User: The target is a VapC toxin family PIN domain ribonuclease from a Candidatus Verstraetearchaeota archaeon, possibly one domain of a larger protein.

Target sequence: MRRVVVDSSVIVKWAIPEDFSENAVKILRDMGLGVVSLYAPTLALSEVSNVLWKYVLKGFLTSDQAKKAIDLISSIDVSYVKEDWRQLEDALAIALDESISVYDALYVVLAKELNAELVTADEKLYQYAKKRVNAFFISSYR

Starting minibinder: MIKKKTVEFEGREFEVEVEQNPNTGRAYAFAELVDDDGEIIARALLKAKDVDDDNIEVRHLALRR

In silico complex, binder last:
Amino acid sequence: MRRVVVDSSVIVKWAIPEDFSENAVKILRDMGLGVVSLYAPTLALSEVSNVLWKYVLKGFLTSDQAKKAIDLISSIDVSYVKEDWRQLEDALAIALDESISVYDALYVVLAKELNAELVTADEKLYQYAKKRVNAFFISSYR
Amino acid sequence: MIKKKTVEFEGREFEVEVEQNPNTGRAYAFAELVDDDGEIIARALLKAKDVDDDNIEVRHLALRR
Repeated sequence: MRRVVVDSSVIVKWAIPEDFSENAVKILRDMGLGVVSLYAPTLALSEVSNVLWKYVLKGFLTSDQAKKAIDLISSIDVSYVKEDWRQLEDALAIALDESISVYDALYVVLAKELNAELVTADEKLYQYAKKRVNAFFISSYR
Repeated sequence: MIKKKTVEFEGREFEVEVEQNPNTGRAYAFAELVDDDGEIIARALLKAKDVDDDNIEVRHLALRR
């Protein structure tokens, strides 16, 4: 069974129809059928919530829609992995070497440790991650 | 195994196809609910212990403002 790490850019698209929403839904359906198992760092929980908050501030969602989006997302079977200091040491080394954030590096560390694919709709994360792990931009997910 | 389940949203009934995950045994469905004009009005996630379970957890997100 394939292991797939997803980031907040993918997770939000399960609730909110936006660019590449169909690709994100395929990932969700594959999990429901047992084709893949889904993983994310616990950081993703905060990132998703913050994206929804920004959407409310910009008028793209109502407050009720944002609350319902979190409720829906929270019911999806994703394994949220709490980082430890060893993982953070690895993430810091990558961040320093690649001049990227520790937050982005943590997704790469998790994918490496799980021997997982990393799928993202964030072009910047994809460009860094493909150098180190089996990473795909969301439109290339199969 | 695919089973049809009924979901209610805003006083309407929708038929949704639910499949069982062979690894966990849980049944899931992701559905876009459409009105009589074919317009998508909500997203729904359904979860059940298995495809034969009548106790279905449903989460809705209305797409209308």

Where is the site?

Expert: It spans mostly helical parts of the target, around Lys13 to Gly34 and Gly59 to Asp77. The structures are predicted, and every outcome reflects a computed interface score unconfirmed by experiment. Each mutant is compared with the reference, the best binder so far.

User: Binder Arg43, on strand 4, hydrogen bonds to target Ser21 and the backbone of Lys13 and Trp14, and packs against Ala15 and Pro17. What does R43D do?

Expert: The mutant is far inferior by the score, and the model cannot place it reliably. Aspartate probably fails because it is short and cannot donate hydrogen bonds to backbone carbonyls.

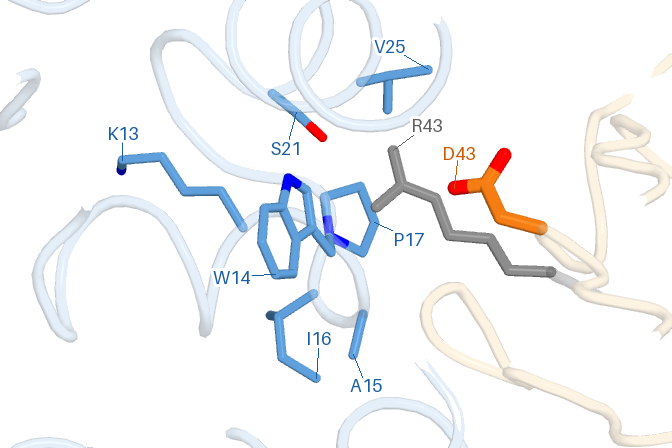
R43D laid onto the reference pose near target Lys13, Trp14 and Ser21, with the old side chain gray, the new one orange and target residues blue. The close-ups each come from a single predicted structure, whose polar contacts are dashed; only those that persist from model to model count as bonds in the text.

User: What about A62S? Ala62, on strand 5, makes a backbone hydrogen bond to target Gln65.

Expert: This one is superior by the score and becomes the reference. Ser62 keeps that bond, while binder Ile40 gains contact with target Pro17 and binder Asn21 leaves target Gly32. The hydroxyl finds no partner on the target, so the contacts offer no clear explanation.

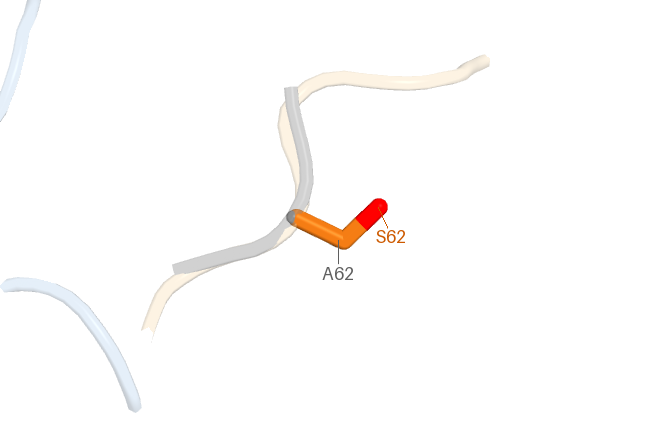
A62S, with no target residue close enough to draw.

User: Consider N23D/I40L/L61V. In the binder's loops, Asn23 touches target Met1 and bonds to the Gly34 backbone, and Ile40 touches Pro17. Leu61, on strand 5, packs against Ala15, Gln65, Lys68 and Ala69.

Expert: By the score, the combination is inferior. Asp23 loses the hydrogen bond, Leu40 only grazes Pro17, and Val61 keeps just Lys68 and Ala69. Binder Arg43 also loses Trp14 and Ala15. These losses may add up, but no single change can be blamed.

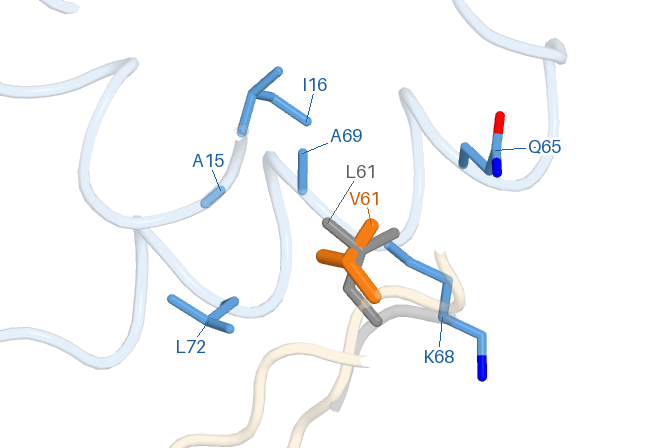
L61V near target Ala15, Gln65, Lys68 and Ala69.

User: And E19D/N21D/Y28F? On strand 2, Glu19 touches target Leu33 and Asn21 bonds to the Met31 backbone. Tyr28, on strand 3, packs against Met31, Gly32 and Asp77, and hydrogen bonds to that aspartate.

Expert: The score rates it far inferior. Asp19 gains a salt bridge to target Arg29 and Phe28 rests on Leu28 and Gly32, but the bonds to Met31 and Asp77 vanish, as do binder Asn23's contacts. The new bridge seems too little compensation.

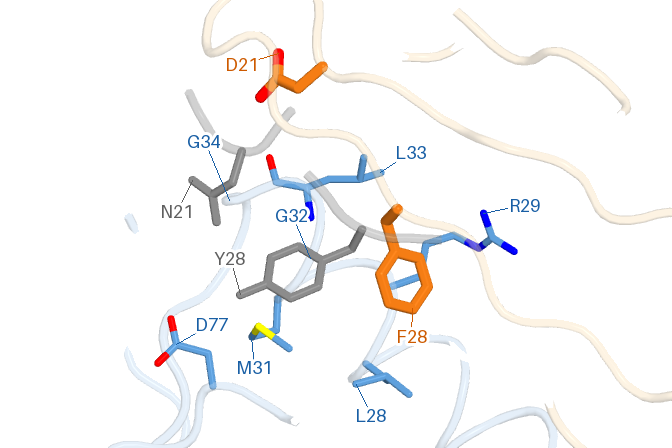
Y28F and N21D near target Met31, Gly32, Leu33 and Asp77.

User: How does Y28I/L45Q/L63V fare? Besides Tyr28, it replaces Leu45 on strand 4, which packs against target Ser75 and Ile76, and loop residue Leu63, which touches Pro17.

Expert: It is far inferior by the score, with no dependable binding pose predicted. Shrinking two side chains and making another polar plausibly removes too much hydrophobic packing, though their shares cannot be separated.

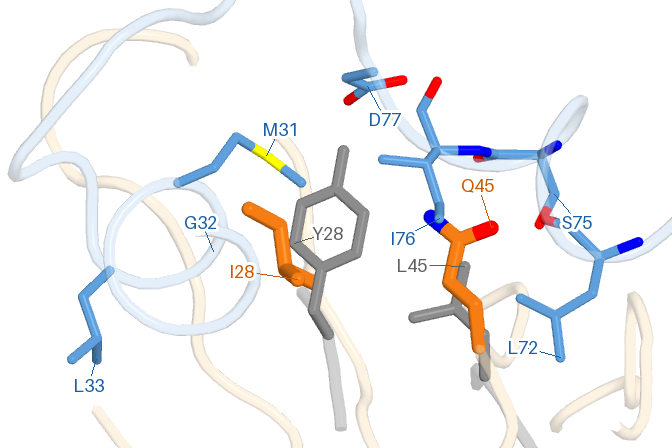
L45Q and Y28I laid onto the reference pose near target Met31, Gly32, Ser75 and Ile76.

User: What of P22D/N23Y/Y28F? Loop residue Pro22 skims target Leu33 and Gly34, Asn23 holds Met1 and Gly34, and Tyr28 bonds to Asp77.

Expert: The result is inferior by the score. Phe28 packs against target Leu28, Arg29, Gly32 and Leu33, but neither Asp22 nor Tyr23 makes lasting contact, and binder Ile40, Leu45 and Arg59 each lose a partner. Releasing the loop may outweigh the ring's packing.

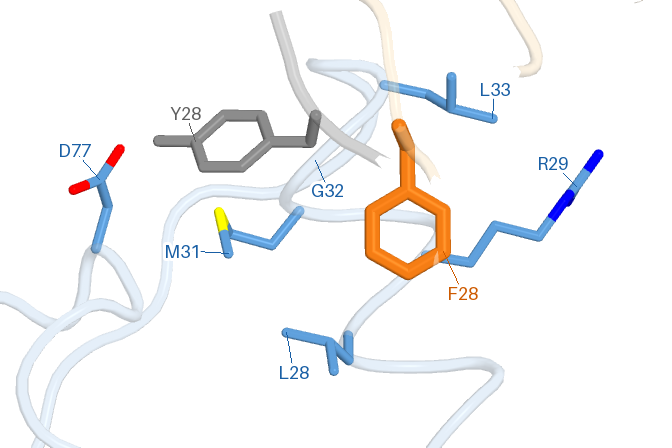
Y28F near target Leu28, Arg29, Gly32 and Leu33.

User: Does L63I matter, given that Leu63 packs against target Pro17?

Expert: Yes, the score marks it inferior. Ile63 still touches Pro17, but binder Arg43 loses target Ala15. Branching nearer the backbone may disturb their shared patch.

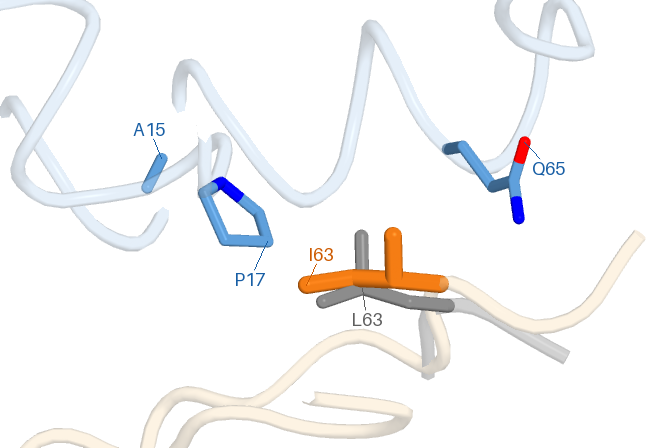
L63I near target Ala15, Pro17 and Gln65.

User: Loop residue Arg64 bonds to target Gln65 through its backbone. What happens with R64D?

Expert: That mutant is far inferior by the score. Asp64 scarcely reaches Gln65, and binder Arg43 again loses Ala15. Since the lost bond belongs to the backbone, the effect is probably indirect, perhaps a shift of the binder's tail.

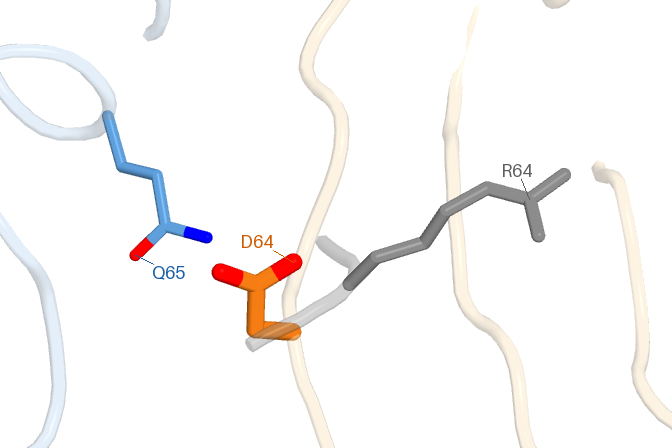
R64D near target Gln65.

User: How about R43Y, where the arginine bonds to target Lys13, Trp14 and Ser21?

Expert: Far inferior by the score, and the complex has no trustworthy pose. Tyrosine is large, but one hydroxyl on a rigid ring presumably cannot replace arginine's several hydrogen bond donors.

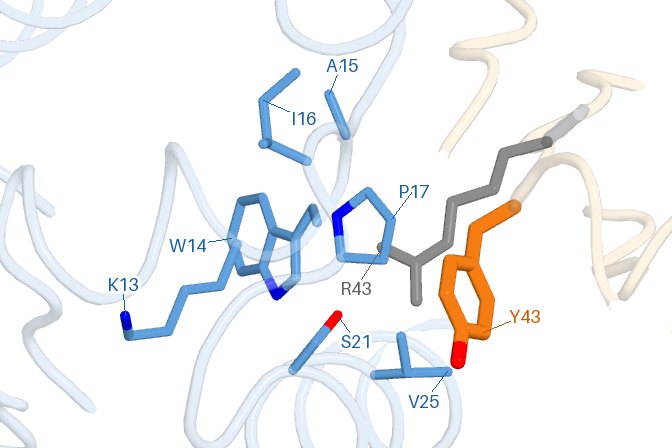
R43Y laid onto the reference pose near target Lys13, Trp14 and Ser21.

User: What does N21H do to Asn21's bond with the target's Met31 backbone?

Expert: The mutant comes out far inferior by the score, and the bond is gone. His21 touches target Gly34 instead, and binder Pro22 meets Leu33, while binder Asn23 loses Met1 and Gly34. The bulkier ring probably displaces the neighboring loop.

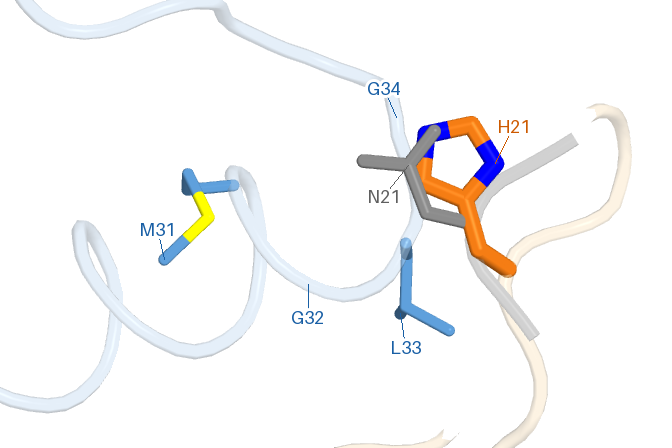
N21H near target Met31, Gly32, Leu33 and Gly34.

User: And L45Y, replacing the leucine against target Ser75 and Ile76?

Expert: By the score it is superior, so the reference now carries A62S/L45Y. Tyr45 keeps both partners and adds target Leu28 and Leu72, while binder Lys47 packs against Ser75. The larger ring appears to span a hydrophobic patch between two helices that leucine only partly covers.

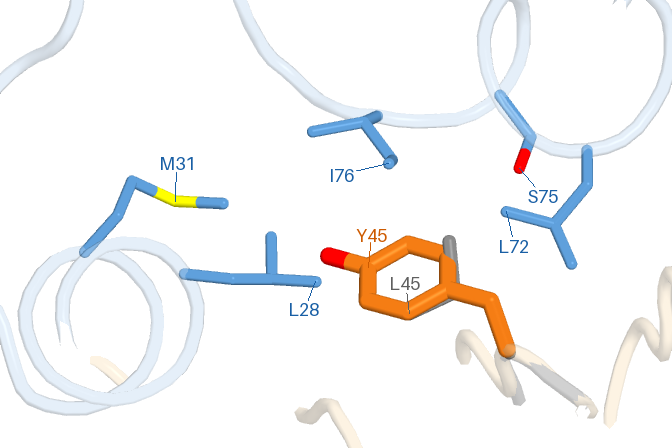
L45Y near target Leu28, Leu72, Ser75 and Ile76.

User: What about R43F? Arg43 has its bonds to target Lys13, Trp14 and Ser21, plus packing on Ala15 and Pro17.

Expert: The score puts it far inferior to the reference. Phe43 merely brushes Trp14, and binder Ile40, Tyr45 and Lys47 each lose a contact. Without those hydrogen bonds, the wider interface seems to loosen.

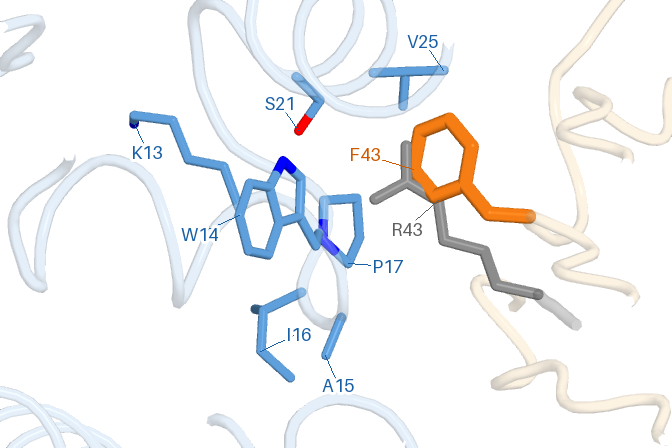
R43F near target Lys13, Trp14, Pro17 and Ser21.

User: Take Y28F/H60F/L61V. Tyr28 contacts target Met31, Gly32 and Asp77. On strand 5, His60 grazes Lys68, and Leu61 touches Ala15, Gln65, Lys68 and Ala69.

Expert: It is superior by the score, and all three changes enter the reference. Phe28 packs against target Arg29, Gly32 and Leu33, Val61 against Lys68, Ala69 and Leu72, and Phe60 still only grazes Lys68. Binder Asn21 trades its hydrogen bonds for packing on Leu33, which Pro22 joins and Glu19 leaves. A resettled fit may explain the gain, but Y28F and L61V also occur in inferior mutants, and H60F is never tested alone.

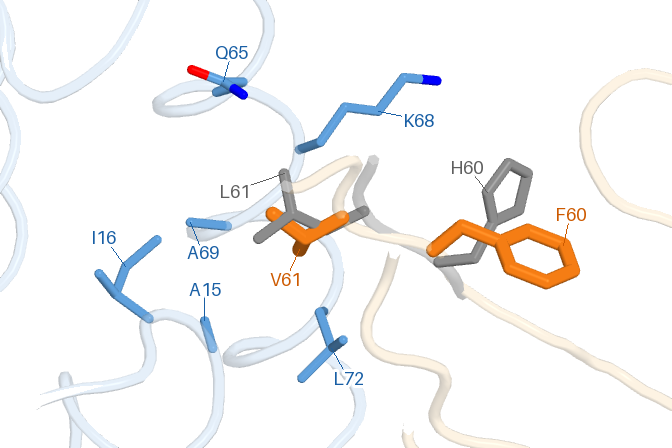
L61V and H60F near target Lys68, Ala69 and Leu72.

User: With Phe28 against target Arg29, Gly32 and Leu33, what does F28L give?

Expert: A mutant far inferior by the score. The leucine touches only target Met31 and Gly32. Binder Glu19 regains Leu33 and binder Arg26 forms a salt bridge with Asp77, apparently without compensating. A flat ring likely suits the surface that glycine leaves open.

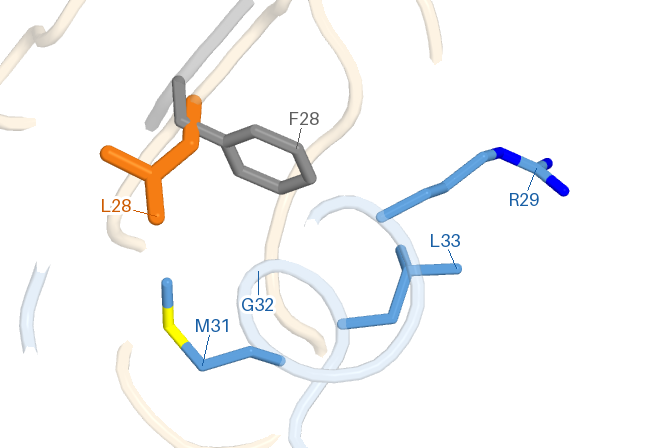
F28L near target Arg29, Met31, Gly32 and Leu33.

User: Val18, on strand 2, has no consistent contact with the target. How does V18I do?

Expert: It is about level by the score, so the reference stays. Ile18 makes no stable contact either, so its extra carbon probably has little to act on.

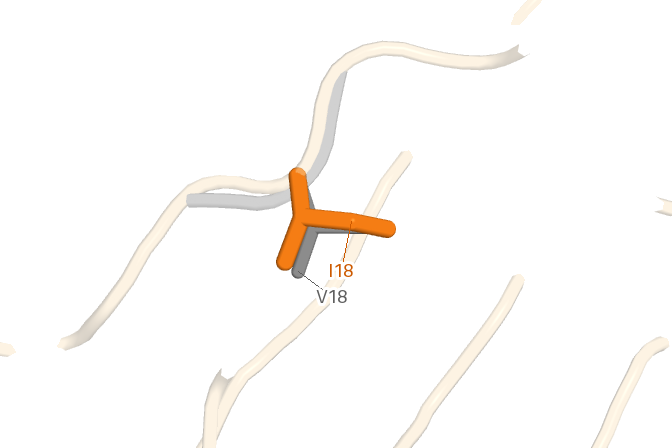
V18I, with no target residue near enough to show.

User: And K5R, on strand 1, where Lys5 has no regular partner on the target?

Expert: The score is essentially unchanged, and the change is not kept. Arg5 preserves the positive charge and likewise stays off the interface.

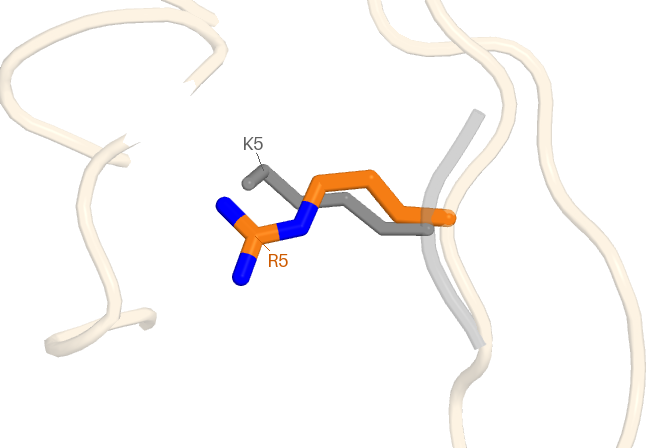
K5R, with no target residue within drawing range.

User: Loop residue Asp53 also lacks a lasting target contact. What about D53S?

Expert: The two are comparable by the score, and the reference stands. Ser53 finds no partner, suggesting that this charge matters little to predicted binding.

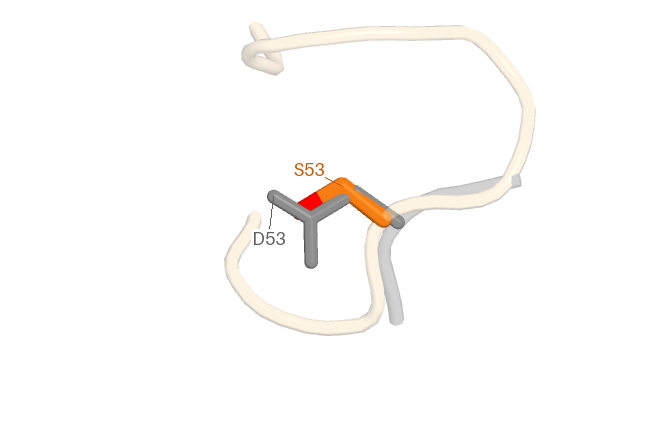
D53S, with no target residue close enough to appear.

User: What does R43E do, in place of the arginine bonded to target Lys13, Trp14 and Ser21?

Expert: It is far inferior by the score and yields no credible pose. Glutamate reaches further than aspartate, but its negative charge is presumably just as unsuited to backbone carbonyls.

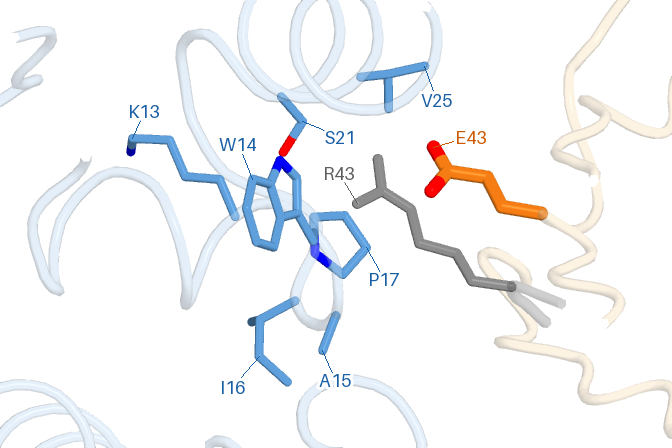
R43E laid onto the reference pose near target Lys13, Trp14 and Ser21.

User: Which design is best overall?

Expert: The one carrying Y28F/L45Y/H60F/L61V/A62S. It is far superior to the start by the score, and its interface is confidently predicted.

Final sequence: MIKKKTVEFEGREFEVEVEQNPNTGRAFAFAELVDDDGEIIARAYLKAKDVDDDNIEVRFVSLRR

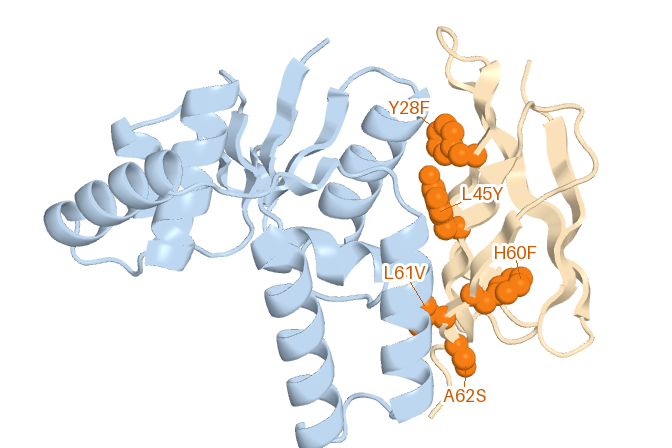
The final complex, with the target pale blue, the binder pale orange and side chains that differ from the start as orange spheres.

User: What does this target want from a binder?

Expert: The predictions favor arginine at binder position 43, bonding to target Ser21 and the Lys13 and Trp14 backbone. Acidic and aromatic replacements all fare far worse.

They also favor aromatic rings on the target's helices: Tyr45 across Leu28, Leu72, Ser75 and Ile76, and Phe28 over Arg29, Gly32 and Leu33. Binder Phe30 covers Val25 and Leu28, though it is never varied. Also untested alone are binder Glu19, Lys47 and Arg59, which form salt bridges with target Arg29, Asp77 and Asp71 respectively.

Toward the binder's tail, the preferred design has Val61 against target Lys68, Ala69 and Leu72, Leu63 on Pro17, and Ser62 and Arg64 bonding to Gln65 through their backbones. The predictions argue against histidine at binder position 21, leucine at 28, isoleucine at 63 and aspartate at 64, while the changes at 5, 18 and 53, away from the interface, make little difference.